Interviewer: The target is a polymerase nucleotidyl transferase domain-containing protein from Archaeoglobaceae: MRVEAERVVEELSRKLKEEFESRIDLVILFGSYARDEMNEESDMDVLVVGDVTLSEVIDVTYPLSLKYGIYISPIVMSREHFEMLRAEETGFIKNVLSEGVTVYARV

The starting minibinder is: SEEKIDRLIDELEELLREAGVKDEEKIERILRAARRQLEDIFENVDDVDLEEIVRDAMRSLAKRGLEDDATDAKYFARVIYRQAQFYKEMKEAQ

Folding the sequences together gives this model.
Amino acid sequence: MRVEAERVVEELSRKLKEEFESRIDLVILFGSYARDEMNEESDMDVLVVGDVTLSEVIDVTYPLSLKYGIYISPIVMSREHFEMLRAEETGFIKNVLSEGVTVYARV
Amino acid sequence: SEEKIDRLIDELEELLREAGVKDEEKIERILRAARRQLEDIFENVDDVDLEEIVRDAMRSLAKRGLEDDATDAKYFARVIYRQAQFYKEMKEAQ
């Protein structure tokens, strides 16, 4: 269970980087994974910030969800929207930034 | 809102047939499940950008073929619902 989740995280991070390279600025895992509370019914929540669409990210996350039997739930937004929400200190983004595990950040 | 959902369901049907799905009963089940979720999504948020995101996700769903149409529809619905929650939060911050 824990080992399987770590394998999913490693492969997800690698595939997002390979597929999109510099188009992705930030990838953060949040929710039950970040709180170390995952069980077999938990989603793996992931925030993807970059110049990518939800459809493009789903092309990566859906096959991984099938392969590992872990439901990967992406939220996708542009850098501009991310910075706006961050500046407004919205509840969602504030929680993600405080609890999340960053798995990829472009400098 | 109801006209938008009807349009999206028609597009999904066409996409499924173009992707090679031939089982009419399977197509009907997918369309029914999708409609239920779209109704929930668009009752709370009515945004042209959200419609385009849903359309893009439908293309991805149709392309993958469907081993288990209930599982695929559930994944589609959860992803889209999460994105709708994000749009709602963004609008309330303004």
């Amino acid at each position: 269970m824990r080992v399987e989740a770590e394998r999913v995280v490693e492969e997800l991070s690698r595939k997002l980087k390979e597929e999109f390279e510099s188009r992705i600025d930030l990838v953060i895992l949040f929710g039950s994974y970040a709180r170390d509370e995952m069980n077999e019914e938990s989603d793996m929540d992931v925030l993807v910030v970059g110049d990518v669409t939800l459809s493009e990210v789903i092309d990566v996350t859906y096959p991984l969800s099938l392969k590992y039997g872990i439901y990967i739930s992406p939220i996708v937004m542009s850098r501009e929207h991310f910075e706006m929400l961050r500046a407004e200190e919205t509840g969602f983004i504030k929680n993600v930034l405080s609890e999340g595990v960053t798995v990829y950040a472009r400098v | 809102s109801e006209e938008k959902i009807d349009r999206l369901i028609d597009e999904l049907e066409e996409l499924l047939r173009e992707a090679g799905v031939k089982d009419e009963e399977k197509i009907e089940r997918i369309l029914r499940a999708a409609r239920r979720q779209l109704e929930d999504i668009f009752e709370n948020v009515d945004d042209v950008d959200l419609e385009e995101i849903v359309r893009d996700a439908m293309r991805s769903l149709a392309k993958r073929g469907l081993e288990d149409d209930a599982t695929d529809a559930k994944y589609f619905a959860r992803v889209i619902y999460r994105q709708a929650q994000f749009y709602k939060e963004m609008k309330e911050a303004q």

All structures and changes in binding here are predicted, not measured.

The first trial puts asparagine in place of the binder's Lys63, tyrosine in place of Asp72, isoleucine in place of Tyr75 and tryptophan in place of Arg78. Would that make binding worse or better?

Designer: Worse, by prediction. Neither design docks convincingly, so contacts cannot explain it. The start remains the parent, the design each trial builds on until one beats it.

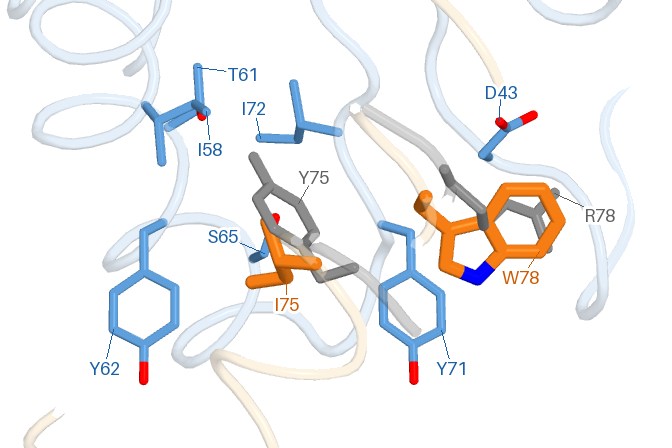
Isoleucine in place of Tyr75 and tryptophan in place of Arg78, with old side chains gray, new ones orange, and target residues including Tyr62 and Tyr71 blue. Dashes in these pictures mark polar contacts in a single prediction; the discussion ignores those that don't recur across predictions.

Interviewer: Say we put phenylalanine in place of Arg64, in helix 3. Gain, loss, or no real change?

Designer: A predicted gain, and it is kept. The binder now has a credible placement, with Phe64 against target Asp59, Tyr62 and Pro63. The ring probably suits that largely nonpolar patch.

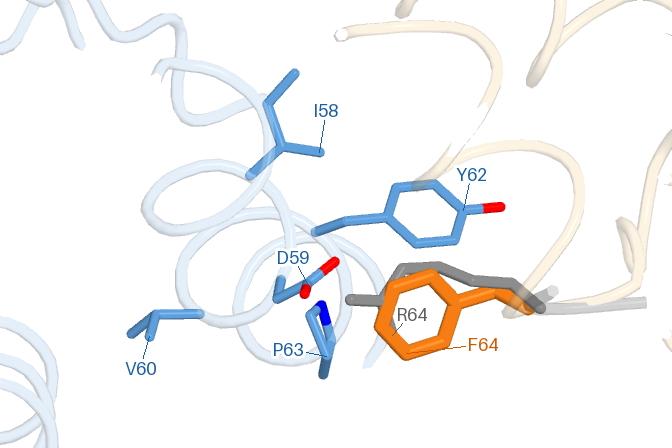
Phenylalanine in place of Arg64, with target Asp59, Tyr62 and Pro63.

Interviewer: The binder's Phe86, in helix 4, touches target Ile75, Met77, His81 and Leu85. Is binding better with valine in its place, or not?

Designer: Better, yes, as modelled, so valine stays. It touches target Ile75 and Phe92. Elsewhere, binder Asp72 gains a hydrogen bond to target Tyr71 while other contacts lapse, suggesting that the smaller side chain lets the helix settle differently.

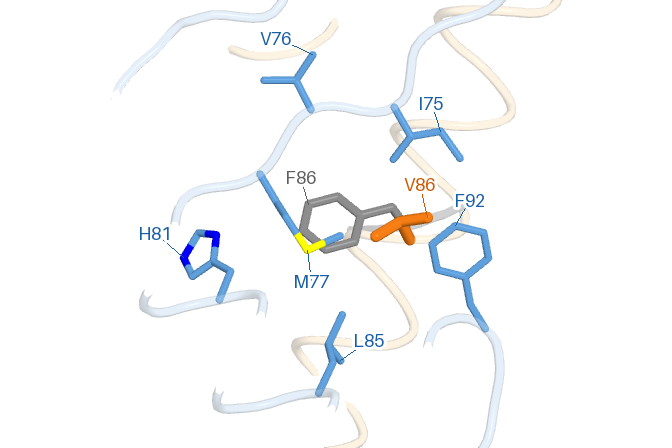
Valine in place of Phe86, with target Ile75, Met77 and Phe92.

Interviewer: Suppose valine were in place of Phe76, which rests on target Ile58 and Tyr62. Would this be a poorer binder?

Designer: Yes, a poorer one in the prediction. Val76 makes no lasting target contact, and binder Asp72 loses its hydrogen bond to target Tyr62. Valine seems too short to reach.

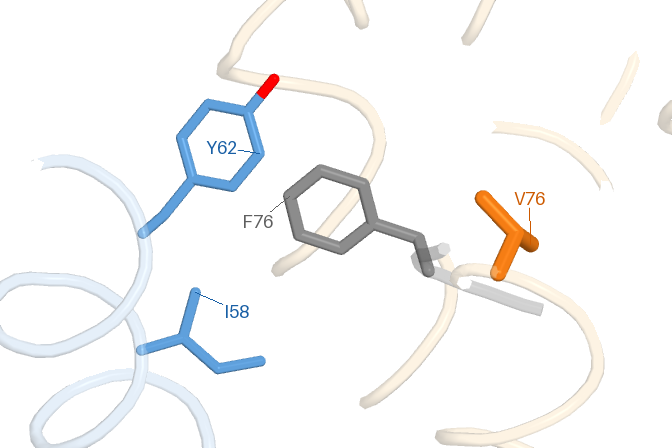
Valine in place of Phe76, with target Ile58 and Tyr62.

Interviewer: Binder Tyr75 lies against target Tyr62, Tyr71 and Ile72, hydrogen bonding to the Ile72 backbone, and binder Ala93 touches target Glu88. Is methionine in place of Tyr75, with lysine in place of Ala93, predicted to be better?

Designer: No, predicted worse. Lys93 still touches target Glu88, and Met75 keeps the target tyrosines but loses Ile72. The missing backbone bond is a plausible cause, though neither mutation is isolated.

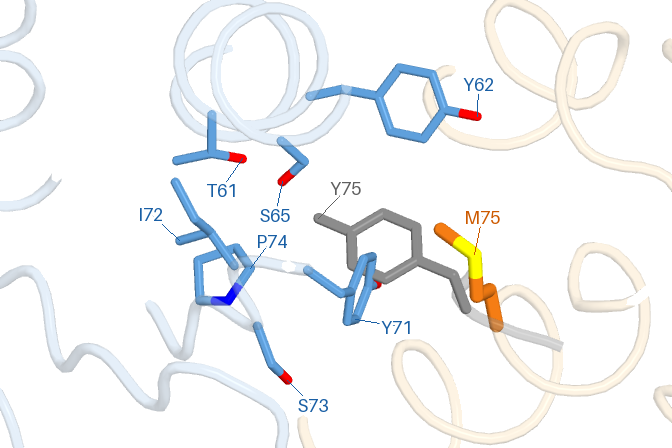
Methionine in place of Tyr75, with target Tyr62, Tyr71 and Ile72.

Interviewer: Binder Thr71 touches target Tyr71, while binder Arg82 pairs with target Asp45 and touches Ile75. With arginine in place of Thr71 and lysine in place of Arg82, is it a poorer binder than the parent?

Designer: No, it is computed to be better, and both carry forward. Arg71 hydrogen bonds to target Tyr71. Lys82 forms salt bridges with target Asp43 and Asp45 and a hydrogen bond with Ser73. Either mutation's added polar contacts could explain the gain.

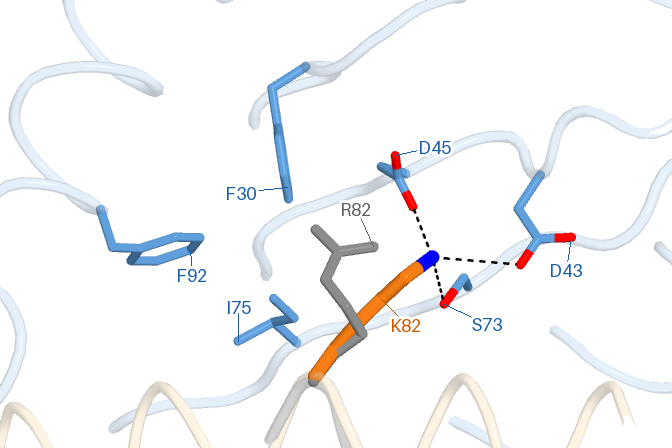
Lysine in place of Arg82, with target Asp43, Asp45 and Ser73.

Interviewer: Binder Asp72 hydrogen bonds to target Tyr62 and Tyr71. Would arginine in its place make binding worse or better?

Designer: Worse, as predicted. Arg72 keeps only the bond to target Tyr62. The short carboxylate probably bridges the two hydroxyls more readily.

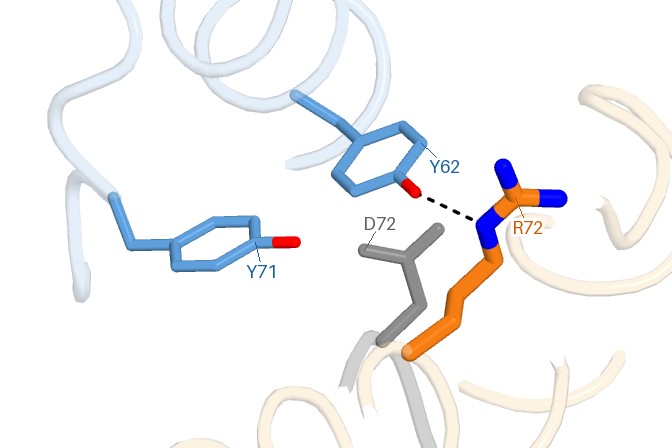
Arginine in place of Asp72, with target Tyr62 and Tyr71.

Interviewer: Say we put leucine in place of Asp56, methionine in place of both Arg71 and Arg78, and phenylalanine in place of Gln94. The old residues contact target Ser55, Tyr71, Asp43 and Met84, respectively. Gain, loss, or no real change?

Designer: A predicted loss. Each new side chain touches more of the target, but their hydrogen bonds to target Ser55 and Tyr71 and the salt bridge to Asp43 disappear. Extra packing apparently fails to compensate, though no single mutation can be blamed.

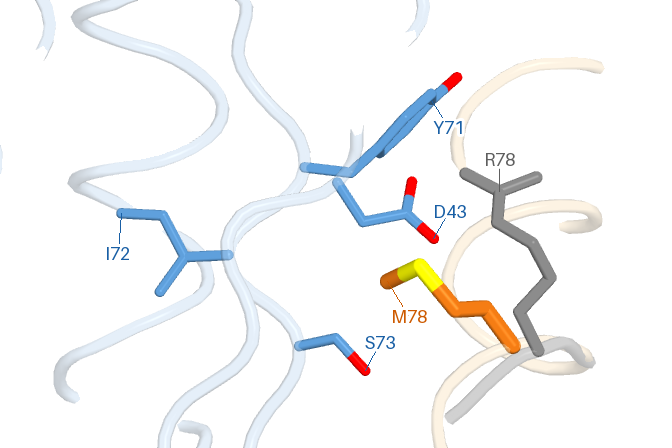
Methionine in place of Arg78, with target Asp43, Tyr71 and Ser73.

Interviewer: Binder Met90, late in helix 4, touches target His81 and Leu85. Is binding better with isoleucine in its place, or not?

Designer: Better, yes, by prediction, and it joins the parent. Ile90 keeps those neighbours and adds target Met84. Its branched shape may fit that helical surface more closely.

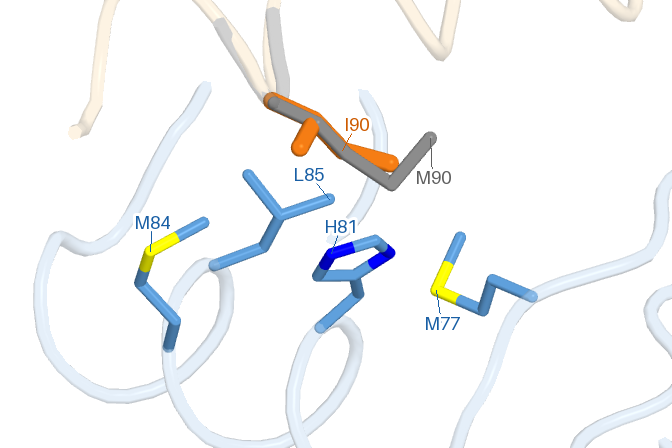
Isoleucine in place of Met90, with target His81, Met84 and Leu85.

Interviewer: Suppose tyrosine were in place of that Ile90. Would the binder become poorer?

Designer: Yes, poorer as modelled. Tyr90 loses target Leu85, and binder Glu89 comes away from target Phe92. The ring may be too bulky here.

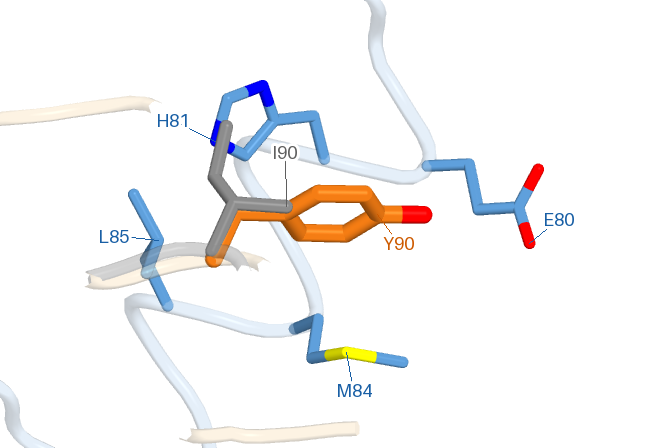
Tyrosine in place of Ile90, with target His81, Met84 and Leu85.

Interviewer: Binder Asn44, in helix 2, has no lasting target contact, while Asp56 hydrogen bonds to the backbone of target Ser55. Is glutamate in place of each predicted to be better?

Designer: Yes, predicted better, and both stay. Glu44 remains out of contact. Glu56 keeps the backbone bond, adds one to the side chain of target Ser55 and reaches Leu54. Its extra length may help, but the trial doesn't separate the mutations.

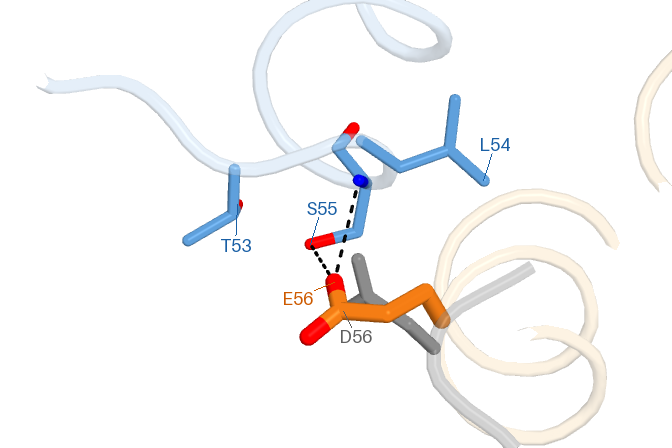
Glutamate in place of Asp56, with target Leu54 and Ser55.

Interviewer: Binder Ile30 is off the interface, and Arg59 only grazes target Ser55. With valine in place of Ile30 and lysine in place of Arg59, is it a poorer binder than the parent?

Designer: Yes, it is computed to be poorer. Lys59 rests on target Ser55, while binder Glu67 loses target Leu66. Which mutation is responsible is unclear.

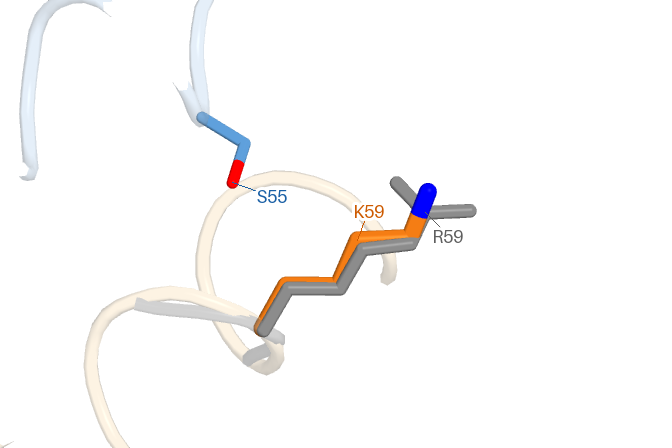
Lysine in place of Arg59, with target Ser55.

Interviewer: Would lysine in place of Arg59 alone make binding worse or better?

Designer: Worse, in the prediction. Lysine also just brushes target Ser55, while binder Arg71 and Tyr75 lose hydrogen bonds to target Tyr71 and Thr61, respectively. The effect may be indirect.

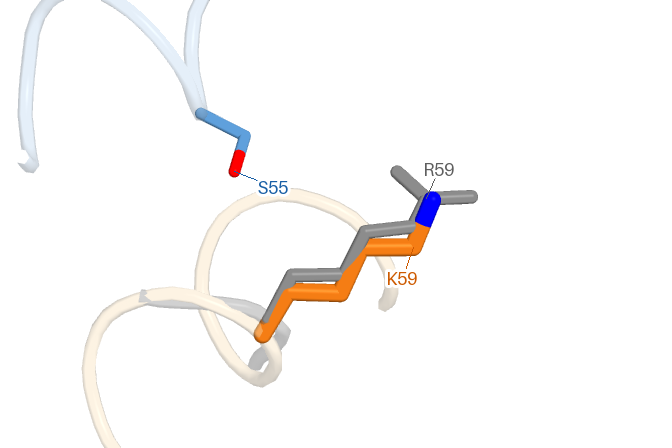
Lysine in place of Arg59, beside target Ser55.

Interviewer: Say we combine lysine in place of Arg59 with serine in place of Glu2, methionine in place of Ala34 and proline in place of Asp69, those three lacking stable target contacts. Gain, loss, or no real change?

Designer: A predicted gain, and all four are kept. Lys59 touches target Ser55, and binder Ser60 gains a hydrogen bond to the backbone of target Asp59. The other three still don't engage the target. Since lysine alone fares worse, they presumably contribute, but their contacts don't show how.

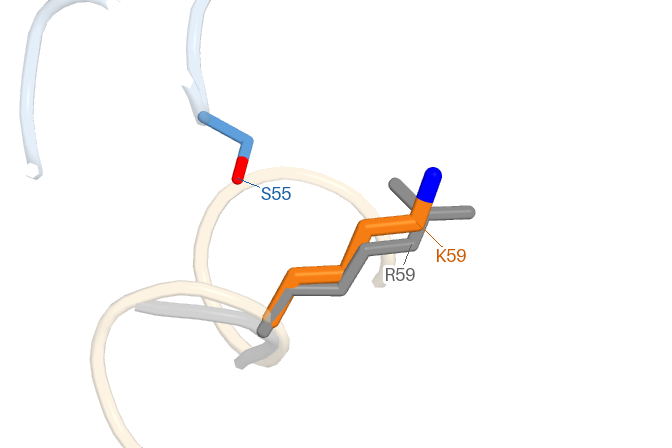
Lysine in place of Arg59, shown with target Ser55.

Interviewer: Binder Val86 sits against target Ile75 and Phe92. Is binding better with leucine in its place, or not?

Designer: Not better; it is predicted to be about the same, so valine stays. Leu86 also reaches target Met77, apparently to little benefit.

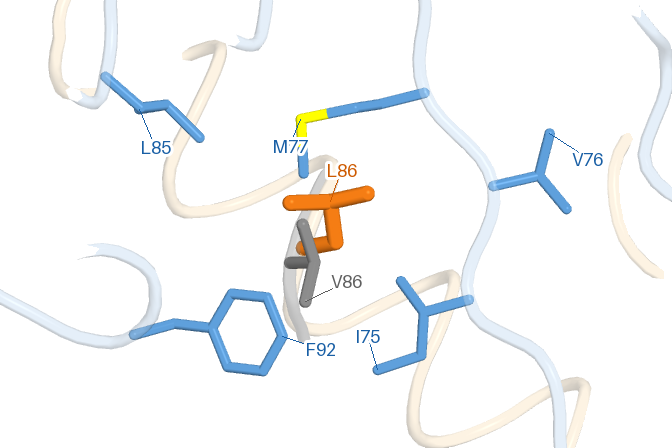
Leucine in place of Val86, with target Ile75, Met77 and Phe92.

Interviewer: Suppose arginine were in place of Val86. Would this be a poorer binder?

Designer: Yes, poorer as computed. Arg86 touches the same residues as leucine, but binder Val79 loses target Leu54 and binder Ile90 loses target Met84. A long, charged side chain probably sits badly in this nonpolar patch.

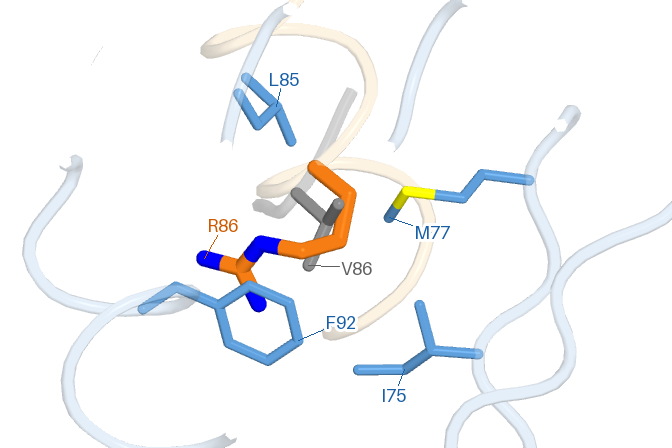
Arginine in place of Val86, with target Ile75, Met77 and Phe92.

Interviewer: Which design is best overall?

Designer: The one carrying Ser2, Met34, Glu44, Glu56, Lys59, Phe64, Pro69, Arg71, Lys82, Val86 and Ile90. It is predicted to bind far better than the start, with a confidently modelled interface: SSEKIDRLIDELEELLREAGVKDEEKIERILRAMRRQLEDIFEEVDDVDLEEIVREAMKSLAKFGLEDPARDAKYFARVIYKQAQVYKEIKEAQ

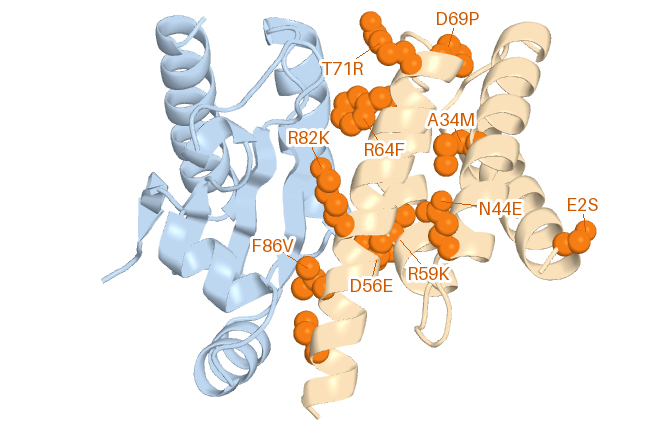
The final complex, with the target pale blue, the binder pale orange and side chains that differ from the start as orange spheres.

Interviewer: What does this target want from a binder?

Designer: The predictions favor an interface carried by helices 3 and 4, with binder aromatics at 64, 75 and 76 around target Tyr62. Tyrosine at 75 can also bond to the target backbone. They favor aliphatic side chains farther along: valine or leucine at 86 against target Ile75 and Phe92, and isoleucine at 90 against target His81, Met84 and Leu85.

Among polar contacts, they favor aspartate at 72 for the target tyrosines. On the weaker evidence of combined mutations, they also favor glutamate at 56 for target Ser55, arginine at 71 for target Tyr71, and positive charges at 78 and 82 near target Asp43 and Asp45.

They argue against shrinking 76, reversing the charge at 72, placing large rings at 86 or 90 or arginine at 86, and trading polar contacts wholesale for nonpolar packing.